Editing a minibinder against a DUF86 domain-containing protein

A tryptophan on a target helix is the landmark of this site, which also offers aliphatic side chains and lysines. The target is a DUF86 domain-containing protein from a Phycisphaerales bacterium, and the binder is an 87-residue minibinder. Every structure and effect on binding here comes from computation, not experiment.

Target sequence: MPHKRDDIVILADMLAFAQEVVEFVDGKSWDEYESDTQLRRAVERSVELIGEAARRISREFENSHPDIPWNKIIVQRHRLAHEYDVLDDGIIWSVAIKYVPELITQITPIIDQHTKKSDSTH

Starting binder: HSSFSESDDEFLKELLLDFLEVLLEERIAKEESKERFRRTVELIIKVLKERLGMSEEVVERIREVVANPEEYSPEEIRKILKEFINQ

Predicted complex (target, then binder):
């Protein structure tokens, strides 16, 4: 089977984790996020899972979808040393509130169109 | 492998400026604590200057924006920070 089908399955995983992030941060501020260790751990894990899934996307798919913010969602798991923990937290926060919603916006139509084509192919 | 460290530093600069933009927007919109805002911004500036080589001239421009962020529209803040990415 073409690995493009595998890419759609991976996108579905990314969407599920991205929706968790949006739910976790809904109505929160940076001050609340910085002060809430449990919230930070939940967001960190879901953002990490998005990035892990994104790394499994084929290079062909990645190159054909440059509007998806690949570099923002793949790279953040190894940024700063622990002496700058608050800035690592801030980078993850920025990904969660700026780029995760953009990711959802970009990948949802791709998943929906693939699902609709599968159902409607006669 | 040392050739990739420059692109990693440029990307880290982008990520820190993304965070600074978020902080400035939240400061304007939600009137977050001035003391925590100030401390976090100073740490961003420290990394930009000491690890990422940002010039004192650019640092002074960042400090000017940070001192009175409400004097700028969100569009103005984004434009200014975009210039810093190119530094």
């Amino acid at each position: 089977m073409p690995h493009k089908r595998d890419d759609i399955v991976i996108l579905a995983d990314m969407l599920a984790f991205a929706q968790e992030v949006v739910e976790f941060v809904d109505g929160k501020s940076w001050d609340e996020y910085e002060s809430d260790t449990q919230l930070r751990r939940a967001v960190e894990r879901s953002v990490e899972l998005i990035g892990e899934a994104a790394r499994r996307i084929s290079r062909e798919f990645e190159n054909s979808h440059p509007d998806i913010p690949w570099n923002k969602i793949i790279v953040q798991r190894h940024r700063l040393a622990h002496e700058y923990d608050v800035l690592d937290d801030g980078i993850i926060w920025s990904v969660a509130i700026k780029y995760v919603p953009e990711l959802i916006t970009q990948i949802t139509p791709i998943i929906d169109q693939h699902t609709k084509k599968s159902d409607s192919t006669h | 492998h040392s050739s990739f460290s420059e692109s990693d530093d440029e990307f880290l600069k982008e990520l820190l400026l993304d965070f600074l933009e978020v902080l400035l927007e939240e400061r304007i919109a939600k009137e977050e604590s001035k003391e925590r805002f100030r401390r976090t911004v100073e740490l961003i500036i420290k990394v930009l200057k000491e690890r990422l080589g940002m010039s004192e001239e650019v640092v002074e421009r960042i400090r000017e924006v940070v001192a009175n962020p409400e004097e700028y529209s969100p569009e103005e803040i984004r434009k200014i920070l975009k210039e810093f990415i190119n530094q």

Each round edits the incumbent, the best binder so far.

1. Phenylalanine 19 goes to serine and glutamate 26 to phenylalanine, both in helix 1. Phe19 rests against target Trp30, Leu87 and Gly90; Glu26 hydrogen-bonds to target Trp93 and the Trp30 backbone. The pair is predicted to weaken binding greatly and is dropped. No reliable pose emerges, and either loss could be responsible.

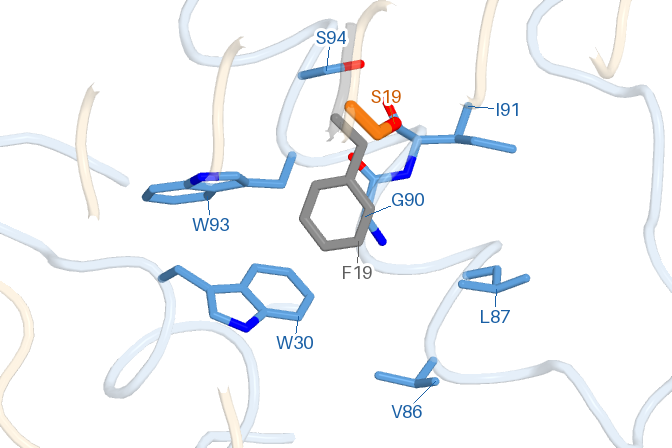
Phenylalanine 19 (gray) to serine (orange), with target residues including Trp30, Leu87 and Gly90 in blue. Each close-up shows one of several predicted models, with close polar atoms joined by dashes; the text goes by what most predictions agree on, which may be fewer bonds.

2. Serine 33 goes to glutamate in a loop, and leucine 43 to asparagine in helix 2. Ser33 grazes target Asp31; Leu43 meets target Tyr84 and Leu87. Relative to the incumbent, the modelled association weakens, so neither stays. Asn43 keeps its neighbours, Glu33 approaches Asp31, and binder Asp18 loses its salt bridge to target Lys98. Charge repulsion or poorer hydrophobic packing may be the cost.

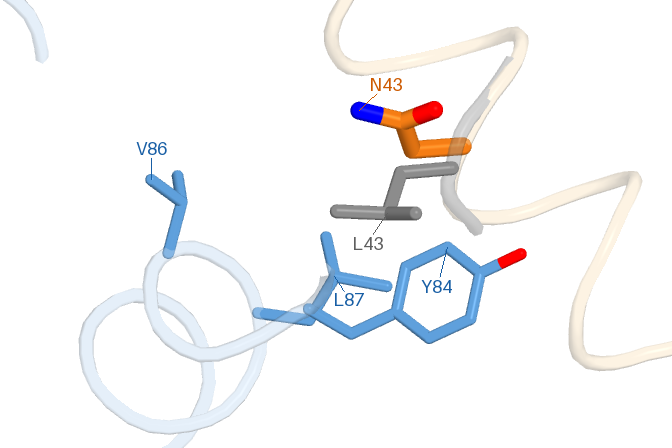
Leucine 43 to asparagine, beside target Tyr84, Val86 and Leu87.

3. Glutamate 10 goes to glutamine, at a helix 1 position without lasting target contact. Predicted affinity comes out ahead, making this variant the incumbent. Gln10 also has no steady partner, so the contacts do not explain the gain.

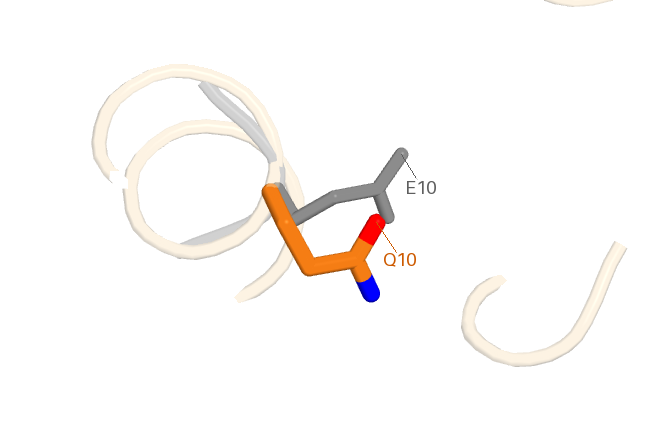
Glutamate 10 to glutamine, with no target residue near enough to draw.

4. Aspartate 18 goes to asparagine in helix 1. Asp18 forms salt bridges with target Lys72 and Lys98 and hydrogen-bonds to Tyr99. The modelled complex suggests looser binding, and the incumbent stands. Asn18 keeps the hydrogen bond but loses the bridges. Since the shapes are similar, charge is probably what matters.

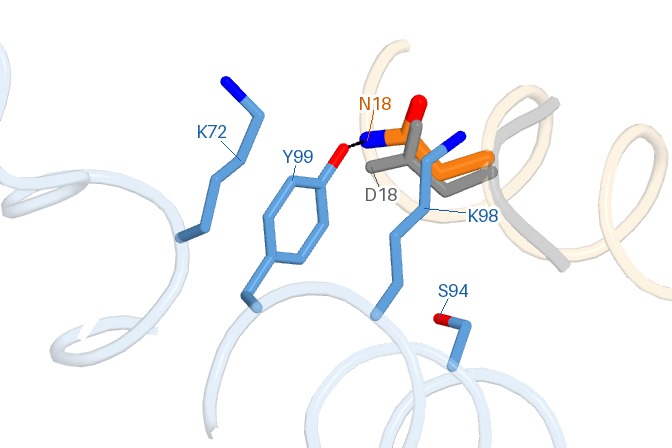
Aspartate 18 to asparagine, among target Lys72, Lys98 and Tyr99.

5. Phenylalanine 19 goes to glutamate, replacing the ring that lies against target Trp30, Leu87 and Gly90. Computed binding is far weaker than the incumbent's, and the edit is discarded. As in round 1, the binder cannot be placed confidently. This hydrophobic patch likely needs a large nonpolar partner, and burying a charge is costly.

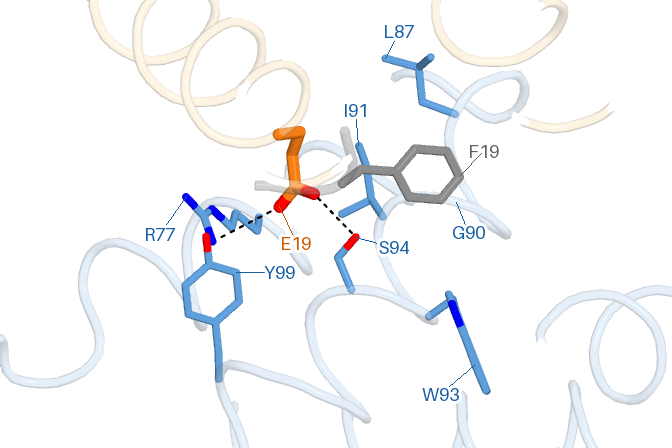
Phenylalanine 19 to glutamate, with target Leu87, Gly90, Ile91 and Trp93.

6. Leucine 16 goes to valine in helix 1, where Leu16 contacts target Leu87 and Ile91. Predicted binding is impaired, so leucine stays. Val16 only brushes Ile91, apparently too short to fill the space.

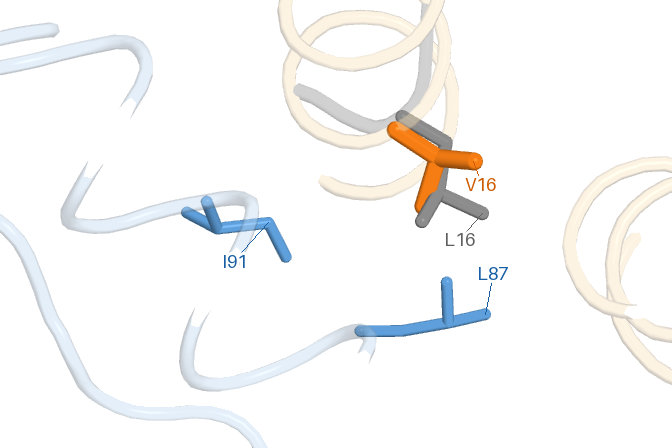
Leucine 16 to valine, facing target Leu87 and Ile91.

7. Leucine 43 goes to phenylalanine and isoleucine 44 to methionine in helix 2. Both original residues touch target Leu87, and Leu43 also meets Tyr84. The edits are predicted to weaken binding and are set aside. Those contacts persist and Phe43 adds target Val86, but binder Phe19 loses Leu87. The added bulk may disturb neighbouring packing.

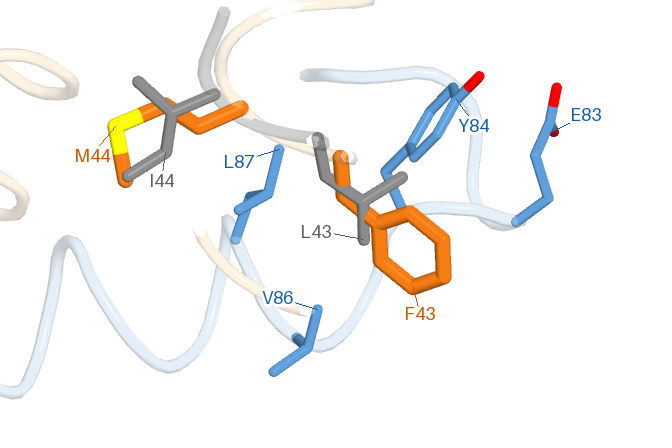
Leucine 43 to phenylalanine and isoleucine 44 to methionine, near target Tyr84, Val86 and Leu87.

8. Glutamate 26 goes to tyrosine. Glu26 lies against target Trp30 and hydrogen-bonds to its backbone and to Trp93. Against the incumbent, the computed association weakens, and glutamate remains. Tyr26 instead touches target Ser29 and hydrogen-bonds to Asp31, seemingly a poor trade for a carboxylate that accepts hydrogen bonds from the tryptophans.

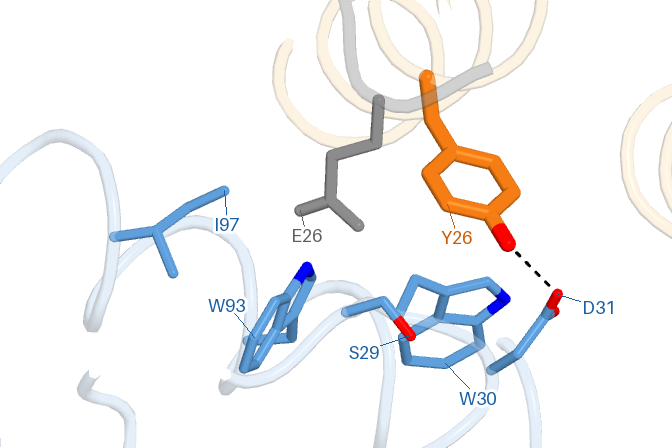
Glutamate 26 to tyrosine, with target Ser29, Trp30, Asp31 and Trp93.

9. Leucine 15 goes to glutamine and leucine 24 to isoleucine in helix 1. Leu15 touches target Ile91; Leu24 has no regular target partner. Predicted affinity comes out ahead, and both edits join the incumbent. Gln15 retains Ile91 and adds a hydrogen bond to target His78, binder Phe11 gains target Gln76, and Ile24 stays out of contact. The new bond plausibly helps, though neither edit is tested alone.

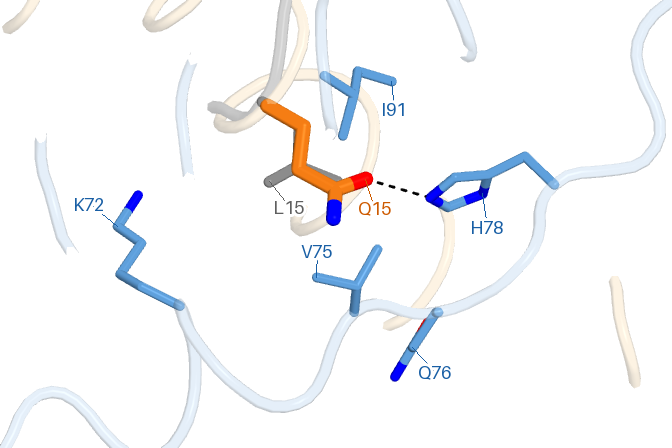
Leucine 15 to glutamine, near target Gln76, His78 and Ile91.

10. Phenylalanine 4 goes to tyrosine in a loop, and aspartate 8 to glutamate in helix 1. Phe4 has no stable target contact; Asp8 skims target Gln76 and His78. The model suggests looser binding, so both are dropped. Their contacts are unchanged, although binder Arg78 now sits near the like-charged target Lys98. The cause remains unclear.

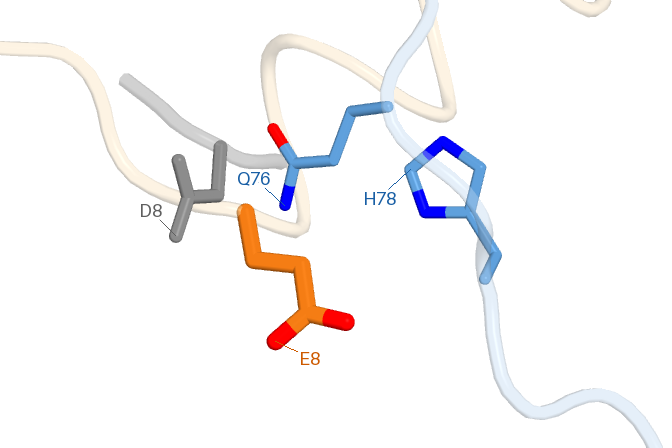
Aspartate 8 to glutamate, beside target Gln76 and His78.

11. Valine 47 goes to threonine in helix 2, where Val47 leans on target Tyr84. Predicted binding is much weaker than that of the incumbent, which stands. Thr47 makes only glancing contact with Tyr84 and Leu87. Exchanging a methyl for a hydroxyl probably spoils a nonpolar fit despite the similar size.

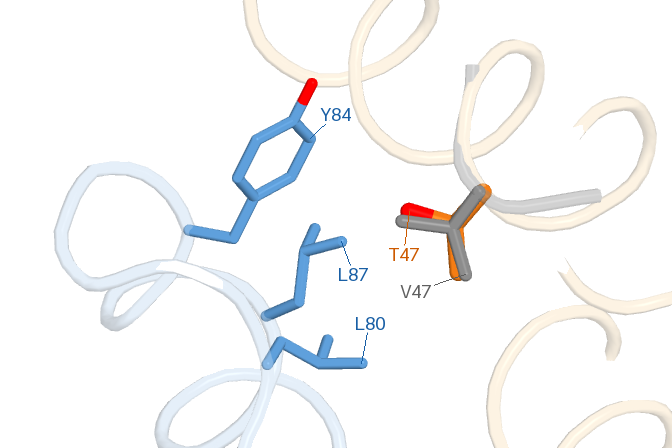
Valine 47 to threonine, with target Leu80, Tyr84 and Leu87.

12. Leucine 12 goes to isoleucine and aspartate 18 to isoleucine in helix 1. Leu12 currently touches target His78; Asp18 engages target Lys72, Lys98 and Tyr99. Modelled binding is impaired, and neither edit is kept. Ile12 loses steady contact, while Ile18 touches Lys72 and Tyr99 without polar bonds. A new salt bridge from binder Glu25 to Lys98 apparently cannot compensate.

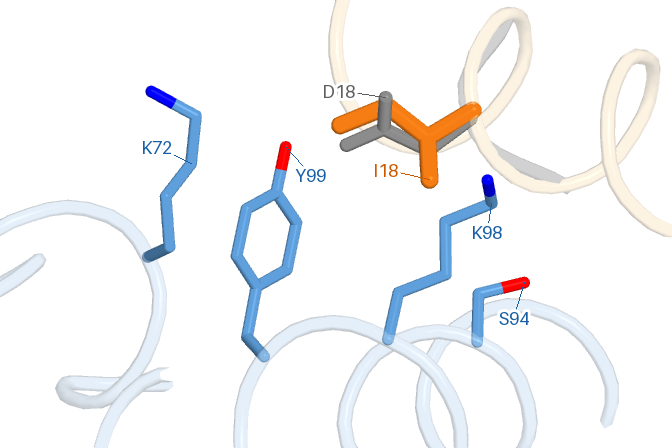
Aspartate 18 to isoleucine, among target Lys72, Lys98 and Tyr99.

13. Leucine 12 goes to phenylalanine, at the contact with target His78. The edit is predicted to weaken binding sharply and is discarded. Phe12 reaches target His78, Leu80 and Ile91, but binder Ile44 loses target Leu87. Although it touches more, the ring may wedge the surfaces out of register.

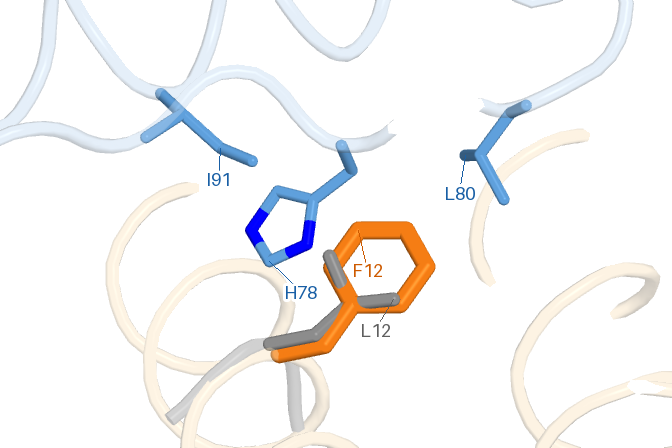
Leucine 12 to phenylalanine, near target His78, Leu80 and Ile91.

14. Isoleucine 44 goes to valine, shortening a side chain that sits against target Leu87. Relative to the incumbent, the predicted association weakens, so isoleucine stays. Val44 scarcely reaches Leu87, suggesting that the missing carbon matters, even though binder Leu12 gains target Leu80.

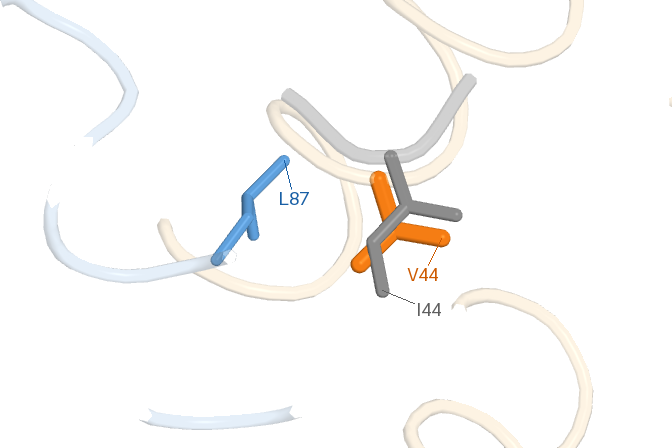
Isoleucine 44 to valine, opposite target Leu87.

15. Leucine 12 goes to glutamine, again beside target His78. Computed affinity comes out far behind, and the incumbent holds. Gln12 still touches His78 and binder Val47 gains target Leu87, so the contacts do not explain the drop. Partly burying a polar amide is one possible cost.

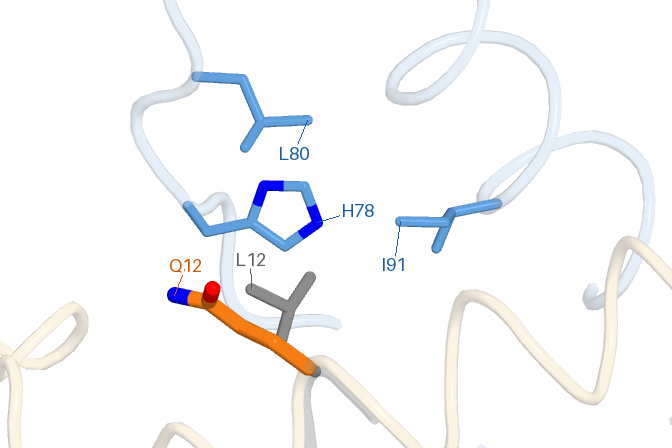
Leucine 12 to glutamine, near target His78, Leu80 and Ile91.

16. Arginine 38 goes to leucine, at a helix 2 position with no persistent target contact. The modelled complex suggests tighter binding, and the variant becomes the incumbent. Leu38 does not engage the target either, so any benefit is presumably indirect.

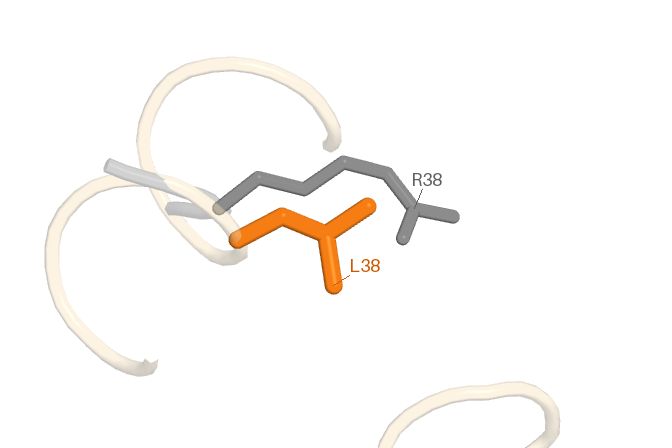
Arginine 38 to leucine, with no target residue within drawing range.

17. Arginine 36 goes to lysine and leucine 43 to methionine in helix 2. Arg36 forms salt bridges with target Asp31 and Glu34; Leu43 contacts target Tyr84 and Leu87. Predicted binding is about on par with the incumbent, which is retained. Lys36 keeps the bridges and Met43 adds target Val86, while binder Lys46 loses Tyr84. Preserving charge and hydrophobicity may be enough here.

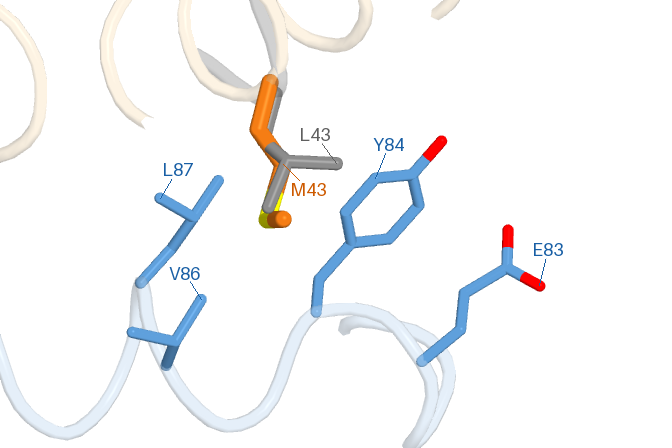
Leucine 43 to methionine, beside target Tyr84, Val86 and Leu87.

The best design comes from round 16. It carries glutamate 10 to glutamine, leucine 15 to glutamine, leucine 24 to isoleucine and arginine 38 to leucine. Its interface is confidently modelled, and its predicted binding is far better than the starting binder's.

Final binder: HSSFSESDDQFLKEQLLDFLEVLIEERIAKEESKERFLRTVELIIKVLKERLGMSEEVVERIREVVANPEEYSPEEIRKILKEFINQ

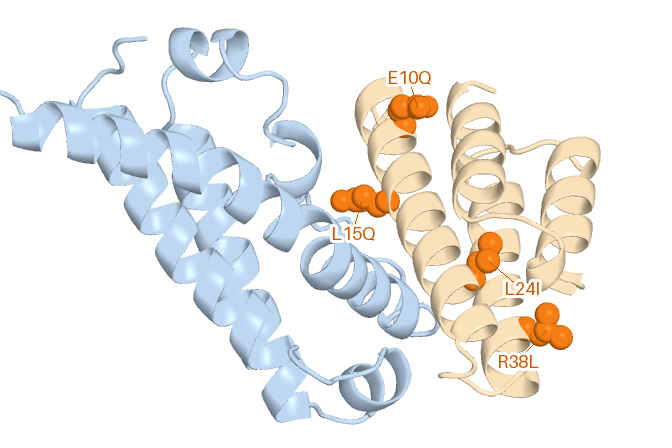
The final complex, with the target pale blue, the binder pale orange and side chains that differ from the start as orange spheres.

The predictions favor a closely fitted hydrophobic centre. On binder helix 1, Phe19 covers target Trp30, Leu87 and Gly90, Leu16 reaches target Leu87 and Ile91, and Leu12 meets target His78. On helix 2, binder Leu43, Ile44 and Val47 supply aliphatic packing over target Tyr84 and Leu87.

Around that centre, they favor matched polar groups: binder Asp18 between target Lys72 and Lys98, binder Glu26 at target Trp30 and Trp93, and probably binder Gln15 at target His78. Either arginine or lysine at binder position 36 can pair with target Asp31 and Glu34.

They disfavor polar replacements at binder positions 12, 19 and 47, shortening to valine at 16 or 44, loss of the carboxylate at 18 or 26, and phenylalanine at 12 or possibly 43. In these models, a side chain that fits its patch in size and polarity counts for more than one that touches additional residues.